# Mutating a nanobody against a NifU domain protein

Target sequence: MSDLYQEIILNHAGNPRNFGTLTHSTHTLKEANASCGDMVEMQLLIKNGKVQDVKWRGVGCAISTASCSMVSELIKGKPVAFAKKLTEELLLKEMGMNAILPTREKCLLLPLRALQHLP

Starting nanobody: EVQLVESGGGLVQPGGSLRLSCAASGFTYSIDAMAWYRQAPGKGRELVAGIFDNGNTLYADSVKGRFTISRDNAKNTLYLQMNSLRPEDTAVYYCAAKTSEYGPGLPARHWGQGTLVTVSS

Here is the predicted structure of the unmutated complex.
């Protein structure tokens, strides 16, 4: 169940949204999972307290890739406060999942941990 | 065809320094990111440090302030300067590269064969 490639995960991992670099970014966020071997760089354009644009890139497993892809879509156009308040529970719900194996949890949380670096 | 060759490992005393090198050759796509991983006996392989092609770096918490990753883009060579070494840094260190290969699914990642670092008095 928790290691299953759901249709949503496979779609996002195979066709990652907002993947790339952002030339006019105001914030660059970086995170890594040493145990998973994942790393991410997120670039955000934040104006008037909103995430107006986002790009990301990195190296990771299917779950971390899908998580970064989905999180980037969820936060685009939203207040910074919303981005900082994203939870594991909300992200699992958006992926159509009830739970994830503890060994995979760090992969899922990679972009959320990156967002915690926002002031 | 694609090769990553690590060098610079060895035996060093606690508090000492080593510099690892990884020569990359045979790549037909640009290299978006390179990284050092390590695997201690009986442990899983873990990320040590990474560098993107724009020069941005990332470090595992356990090595921040002691290790420095760098890359010579002209030579396609990755470096890891390891200072203030501890017995816990003992591991086989692996170089990895992620290419810009575009297509559906996960990005391609290539591995070296590793170089042993032993930190012991």
């Amino acid at each position: 169940m928790s290691d299953l490639y759901q249709e949503i995960i496979l779609n996002h991992a195979g066709n990652p949204r907002n993947f790339g670099t952002l030339t006019h970014s105001t914030h660059t966020l970086k995170e890594a999972n040493a145990s998973c071997g994942d790393m991410v760089e997120m670039q955000l354009l934040i104006k008037n307290g909103k995430v107006q644009d986002v790009k990301w890139r990195g190296v990771g497993c299917a779950i971390s890739t899908a998580s970064c892809s989905m999180v980037s879509e969820l936060i685009k156009g939203k207040p910074v406060a919303f981005a900082k308040k994203l939870t594991e529970e909300l992200l699992l719900k958006e992926m159509g999942m009830n739970a994830i194996l503890p060994t995979r949890e760090k992969c899922l949380l990679l972009p959320l941990r990156a967002l915690q670096h926002l002031p | 065809e694609v090769q990553l060759v690590e060098s610079g490992g060895g035996l060093v005393q606690p508090g000492g320094s080593l510099r690892l090198s990884c020569a990359a050759s045979g790549f037909t796509y640009s290299i978006d990111a390179m990284a050092w991983y390590r695997q201690a006996p009986g442990k899983g392989r873990e990320l040590v440090a990474g560098i993107f092609d724009n020069g941005n770096t990332l470090y595992a918490d356990s090595v921040k302030g002691r290790f420095t990753i760098s890359r010579d883009n002209a030579k396609n060579t990755l470096y890891l300067q390891m200072n203030s070494l501890r017995p816990e840094d003992t591991a086989v260190y692996y170089c990895a590269a992620k290419t810009s290969e575009y297509g559906p699914g996960l990005p391609a990642r290539h591995w070296g064969q590793g170089t042993l670092v032993t930190v012991s008095s």

The target is a NIF system FeS cluster assembly NifU N-terminal domain-containing protein from the Microgenomates group, or possibly one domain of it. The site lies mainly on its strands, where hydrophobic M39 and V59 sit near charged K30, E41 and R57. The starting nanobody meets this surface with CDR2, part of CDR3, and framework residues Y37, E46 and L47. Numbering is sequential along each chain.

All structures and binding outcomes here are computer predictions, not laboratory measurements. Each variant is compared with its parent, the best design so far, and its mutations carry forward only if it is favored.

## L58->D

Binder L58, in CDR2, rests against target K30, E31 and M39. What happens when it becomes aspartate?

The variant is a poorer predicted binder, with no reliable pose. Aspartate might pair with target K30, but it probably pays more for losing hydrophobic surface and bringing negative charge near target E31.

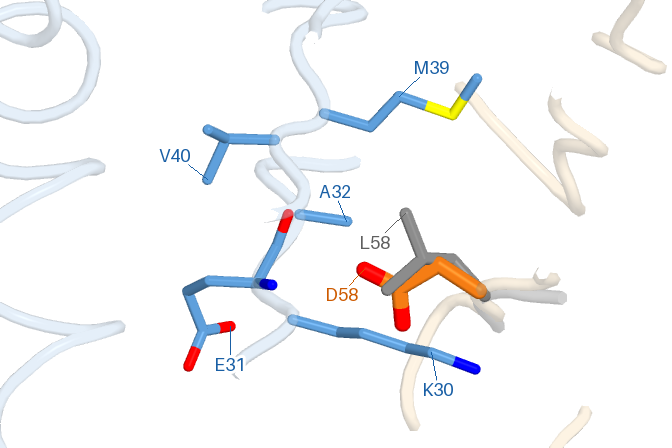
Binder L58->D, with the old side chain in gray, the new one in orange, and target K30, E31, A32, M39 and V40 in blue. The close-ups each come from a single predicted structure, whose polar contacts are dashed; some don't hold up in repeat predictions, and the text doesn't count them.

## P104->T

Binder P104, in CDR3, has no consistent contact with the target. Does threonine here make a difference?

The calculation disfavors it and cannot place the nanobody with confidence. The parent's contacts offer no explanation, though proline may hold the loop in a useful shape.

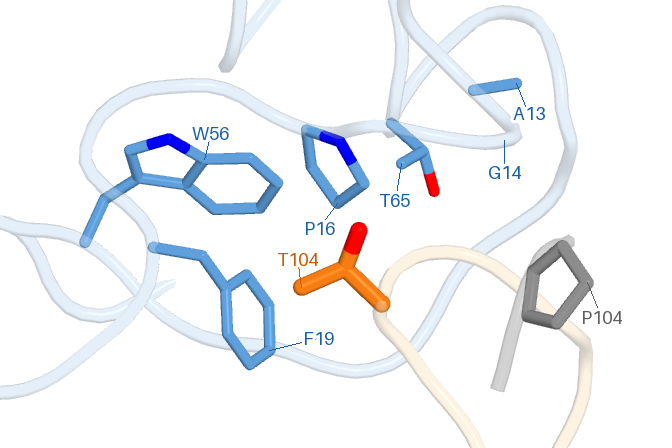
Binder P104->T, overlaid on the parent's pose, with target P16, F19, W56 and T65.

## G50->I/D53->K/K98->W

In the binder's CDR2, G50 grazes target M39 and D53 forms a salt bridge with target R57. In CDR3, K98 lies against target V59. How do isoleucine, lysine and tryptophan fare together?

They make a poorer predicted binder whose pose is uncertain. Reversing the charge beside target R57 is a plausible cause, but either bulky substitution could contribute.

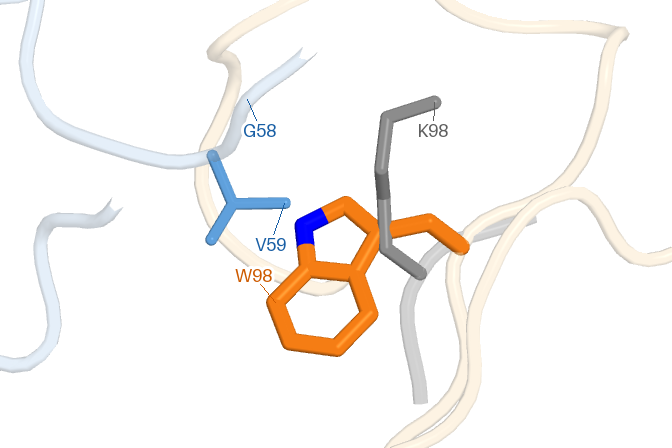
Binder K98->W with target G58 and V59.

## P104->M

Binder P104 makes no lasting target contact in the parent. What does a long, flexible methionine do at this CDR3 position?

Methionine is disfavored by the calculation, and no dependable pose emerges. Since polar and hydrophobic replacements both lose ground, the backbone constraint of proline may be what matters.

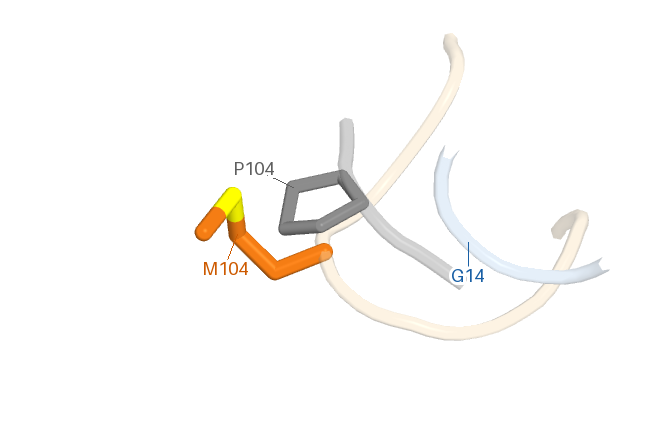
Binder P104->M with target G14.

## F52->I

Binder F52, in CDR2, lies across target M39, E41, R57 and G58. What follows from exchanging its ring for isoleucine?

The result is a poorer predicted binder without a settled pose. Isoleucine is still hydrophobic, but its branched shape probably cannot cover the same stretch of strands.

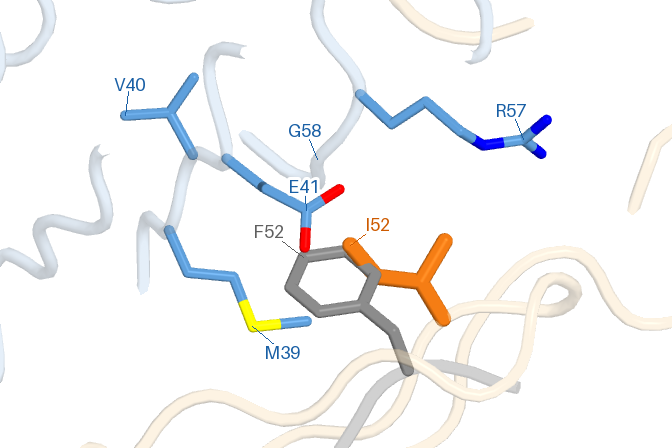
Binder F52->I with target M39, V40, E41, R57 and G58.

## D53->S/L58->D/K98->R

Binder D53 pairs with target R57, binder L58 contacts target K30, E31 and M39, and binder K98 meets target V59. How does a variant with serine, aspartate and arginine compare?

The calculation disfavors it and leaves its placement unresolved. L58->D is already unfavorable alone, and removing the salt bridge may add to the cost. The effect of K98->R cannot be separated.

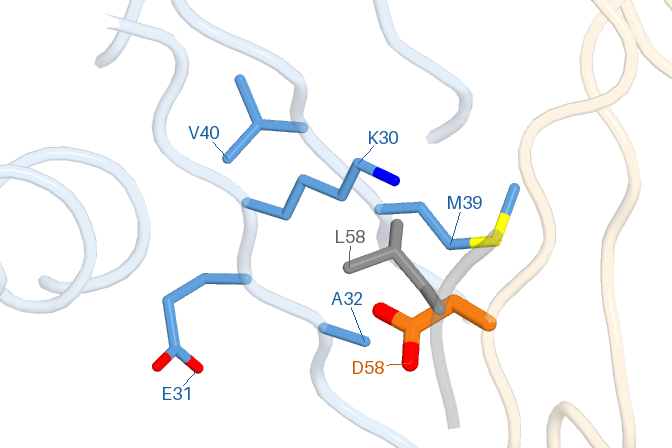
Binder L58->D with target K30, E31, A32, M39 and V40.

## N54->E

Binder N54, in CDR2, forms a hydrogen bond with target R57. What is the effect of a negatively charged glutamate?

This is a poorer predicted binder, with no trustworthy pose. Although glutamate could attract arginine, it may be too long here or be repelled by binder D53 and target E41.

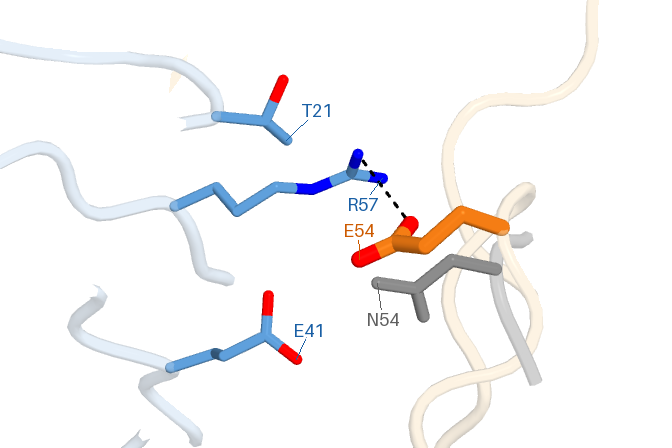
Binder N54->E with target T21, E41 and R57.

## F52->P

The ring of binder F52 covers target M39, E41, R57 and G58. How does proline fare in its place?

Proline is disfavored by the calculation, and the complex has no clear arrangement. Loss of the broad ring is a likely reason, and proline may also distort CDR2.

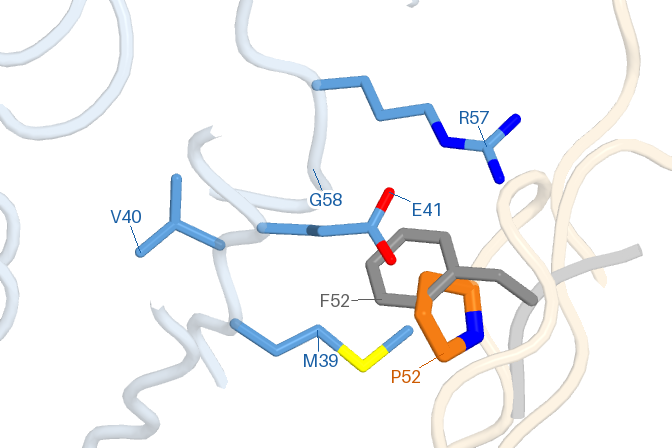
Binder F52->P, overlaid on the parent's pose, with target M39, E41, R57 and G58.

## N54->E/L58->Y/R109->M

Binder N54 hydrogen-bonds to target R57, and binder L58 touches target K30, E31 and M39. In CDR3, R109 leans on target V59. What do glutamate, tyrosine and methionine do together?

The combination is a poorer predicted binder that cannot be reliably positioned. N54->E is unfavorable alone and could account for this, so the variant says little about the other mutations.

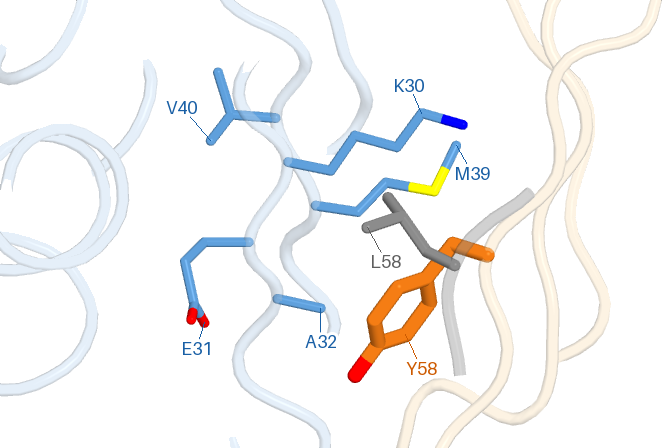
Binder L58->Y with target K30, E31, A32, M39 and V40.

## G50->K/F52->K/N54->Y

Within CDR2, G50 skims target M39, F52 spans target M39, E41, R57 and G58, and N54 hydrogen-bonds to target R57. What comes of two lysines and a tyrosine?

The calculation disfavors the set and finds no convincing pose. Positive charges near target M39 and R57 probably substitute badly for an aromatic ring, though no single mutation can be blamed.

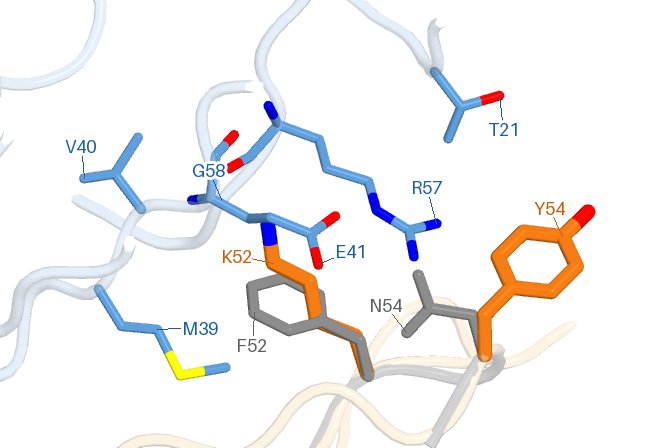
Binder F52->K/N54->Y, overlaid on the parent's pose, with target T21, M39, E41 and R57.

## F52->L

Binder F52 presses against target M39, E41, R57 and G58. How does leucine, another large hydrophobic residue, compare?

Leucine gives a poorer predicted binder with an uncertain pose. Taken with isoleucine and proline, this suggests that the position needs the size or flatness of the ring as well as its hydrophobicity.

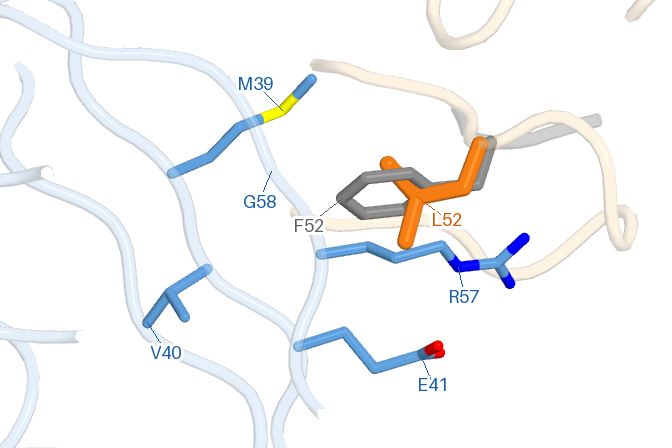
Binder F52->L with target M39, V40, E41, R57 and G58.

## F52->L/G105->N/L106->W

Binder F52 sits on target M39, E41, R57 and G58, while CDR3 residues G105 and L106 brush target A13 and G60, respectively. What happens when leucine at 52 accompanies larger residues in CDR3?

The variant is disfavored by the calculation and lacks a well-defined pose. Whatever the CDR3 mutations do individually, they do not make up for F52->L.

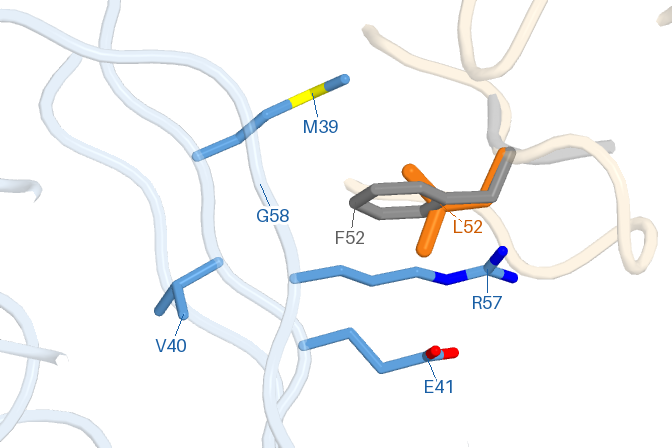
Binder F52->L, overlaid on the parent's pose, with target M39, E41, R57 and G58.

## T57->A

Binder T57, in CDR2, hydrogen-bonds to target K30 through its own backbone. Does trimming the side chain to alanine matter?

The variant is a far better predicted binder and becomes the parent. Binder A57 keeps the backbone bond, while binder E46 loses contact with target A34 and binder N54 loses its bond to target R57. These contacts do not explain so large a gain. Alanine may let CDR2 settle into a more suitable shape.

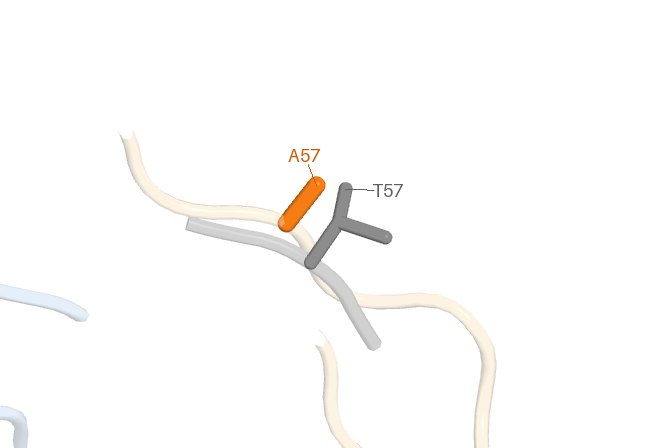
Binder T57->A, with no target residue near enough to be drawn.

## L58->N

In the parent carrying A57, binder L58 contacts target K30, E31, A32 and M39. How does asparagine, similar in size but polar, fare?

The calculation disfavors it. Binder N58 still touches target K30, A32 and M39 and forms a hydrogen bond to the backbone of target E31. That bond apparently does not repay the cost of burying an amide where leucine offers nonpolar packing.

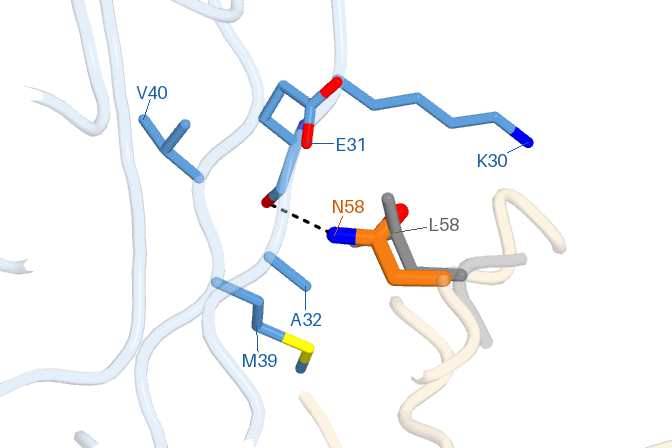
Binder L58->N with target K30, E31, A32, M39 and V40.

## A33->I

Binder A33, in CDR1, only just reaches target M39. What does the larger isoleucine do?

Isoleucine is favored by the calculation and joins A57 in the parent. Binder I33 fits against target M39 and G58, while binder L47 loses contact with target G37 and binder F52 with target G58. The added hydrophobic bulk probably fills space beside the methionine that alanine leaves open.

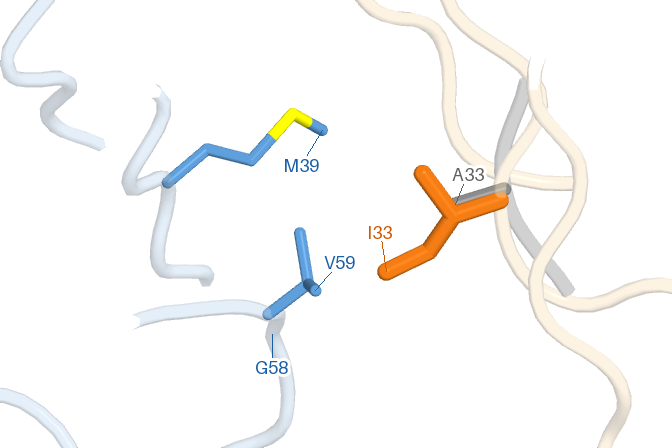
Binder A33->I with target M39, G58 and V59.

## L58->Y

With I33 and A57 in place, binder L58 lies along target K30, E31, A32 and M39. What is the effect of tyrosine as a single mutation?

It yields a poorer predicted binder. Of those partners, binder Y58 keeps only A32. Elsewhere, binder D32 gains a salt bridge with target R57, and binder I33 and Y102 reach target V59 and P16, respectively. The ring may be too large for this spot, shifting the interface at a cost the new contacts do not offset.

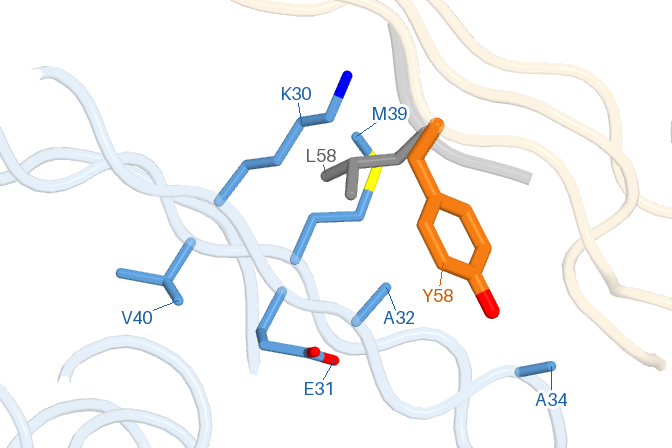
Binder L58->Y with target K30, E31, A32, A34 and M39.

## G50->D/F52->V/R109->H

Binder G50 lightly touches target M39, binder F52 now rests on target E41 and R57, and binder R109 meets target V59. How do aspartate, valine and histidine compare?

This variant is a far poorer predicted binder, with no credible pose. Losing the ring fits the other results at position 52, and a charge beside target M39 may also hurt, but the three effects cannot be separated.

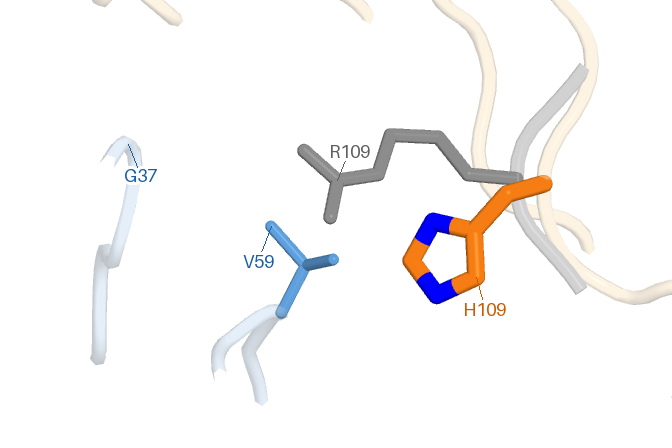
Binder R109->H, overlaid on the parent's pose, with target G37 and V59.

## N56->E/L58->V/P107->G

In CDR2, N56 hydrogen-bonds to target K30 and E41, and L58 contacts target K30, E31, A32 and M39. In CDR3, P107 has no persistent target contact. What do glutamate, valine and glycine do together?

The calculation favors the combination, and all three mutations enter the parent. Binder E56 lies against target T28 and K30 and forms a salt bridge with that lysine. Binder V58 keeps the partners of leucine, and binder G107 still has no regular contact. Binder F52 now reaches target V40, while binder L106 gains packing with target V59 and a backbone-to-backbone hydrogen bond with target G60.

The charge pair may help, and glycine may free CDR3 to approach the target, but no variant isolates either effect.

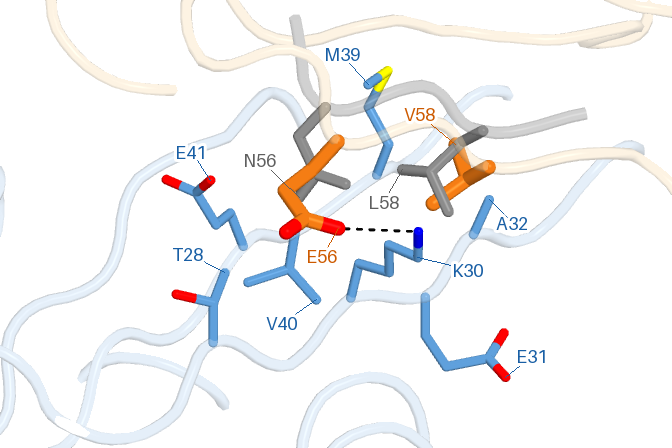
Binder N56->E/L58->V with target T28, K30, E31, A32, M39 and E41.

## D53->Q

Binder D53, in CDR2, holds a salt bridge with target R57. What happens with a neutral glutamine?

The calculation strongly disfavors it, so D53 stays. Binder Q53 makes only glancing contact with target R57, and binder E56 loses its packing against target K30. The salt bridge probably helps anchor the whole loop, which also fits the combined variants containing D53->K or D53->S.

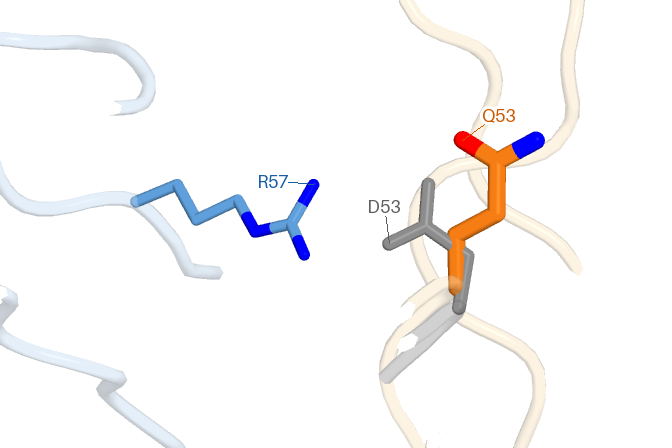
Binder D53->Q with target R57.

## A33->I/N56->E/T57->A/L58->V/P107->G together

The overall best design carries these five mutations. It is a far better predicted binder than the starting nanobody, and its interface is modelled with confidence.

Final sequence: EVQLVESGGGLVQPGGSLRLSCAASGFTYSIDIMAWYRQAPGKGRELVAGIFDNGEAVYADSVKGRFTISRDNAKNTLYLQMNSLRPEDTAVYYCAAKTSEYGPGLGARHWGQGTLVTVSS

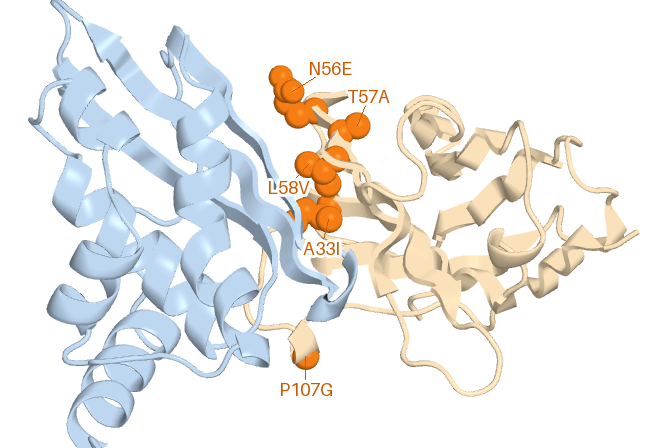
The whole final complex, with the target in pale blue, the binder in pale orange, and side chains that differ from the start as orange spheres.

## What this target wants from a binder

The predictions favor a hydrophobic center around target M39, made of aromatic F52, a larger aliphatic residue such as I33, and a compact nonpolar residue at binder position 58. Leucine suits that position, and valine is accepted in combination. Around this center they favor acidic residues facing the target's positive charges: binder D53 at target R57 and, with less direct evidence, binder E56 at target K30. At binder position 57, which makes its contact through the backbone, alanine is much preferred to threonine.

In the final model, CDR3 extends the interface. Binder P104 nestles against target P16, F19, W56 and T65, and binder L106 against target V59, G60 and C61. Both form backbone hydrogen bonds with target G60, and binder R109 also touches target V59. Framework residues Y37 and L47 hydrogen-bond to the backbone of target G37 and A34, respectively, though no variant tests them.

The predictions argue against replacing binder F52 with an aliphatic residue, removing the charge of D53, placing glutamate at 54, putting a charged, polar or bulky aromatic residue at 58, or giving up P104.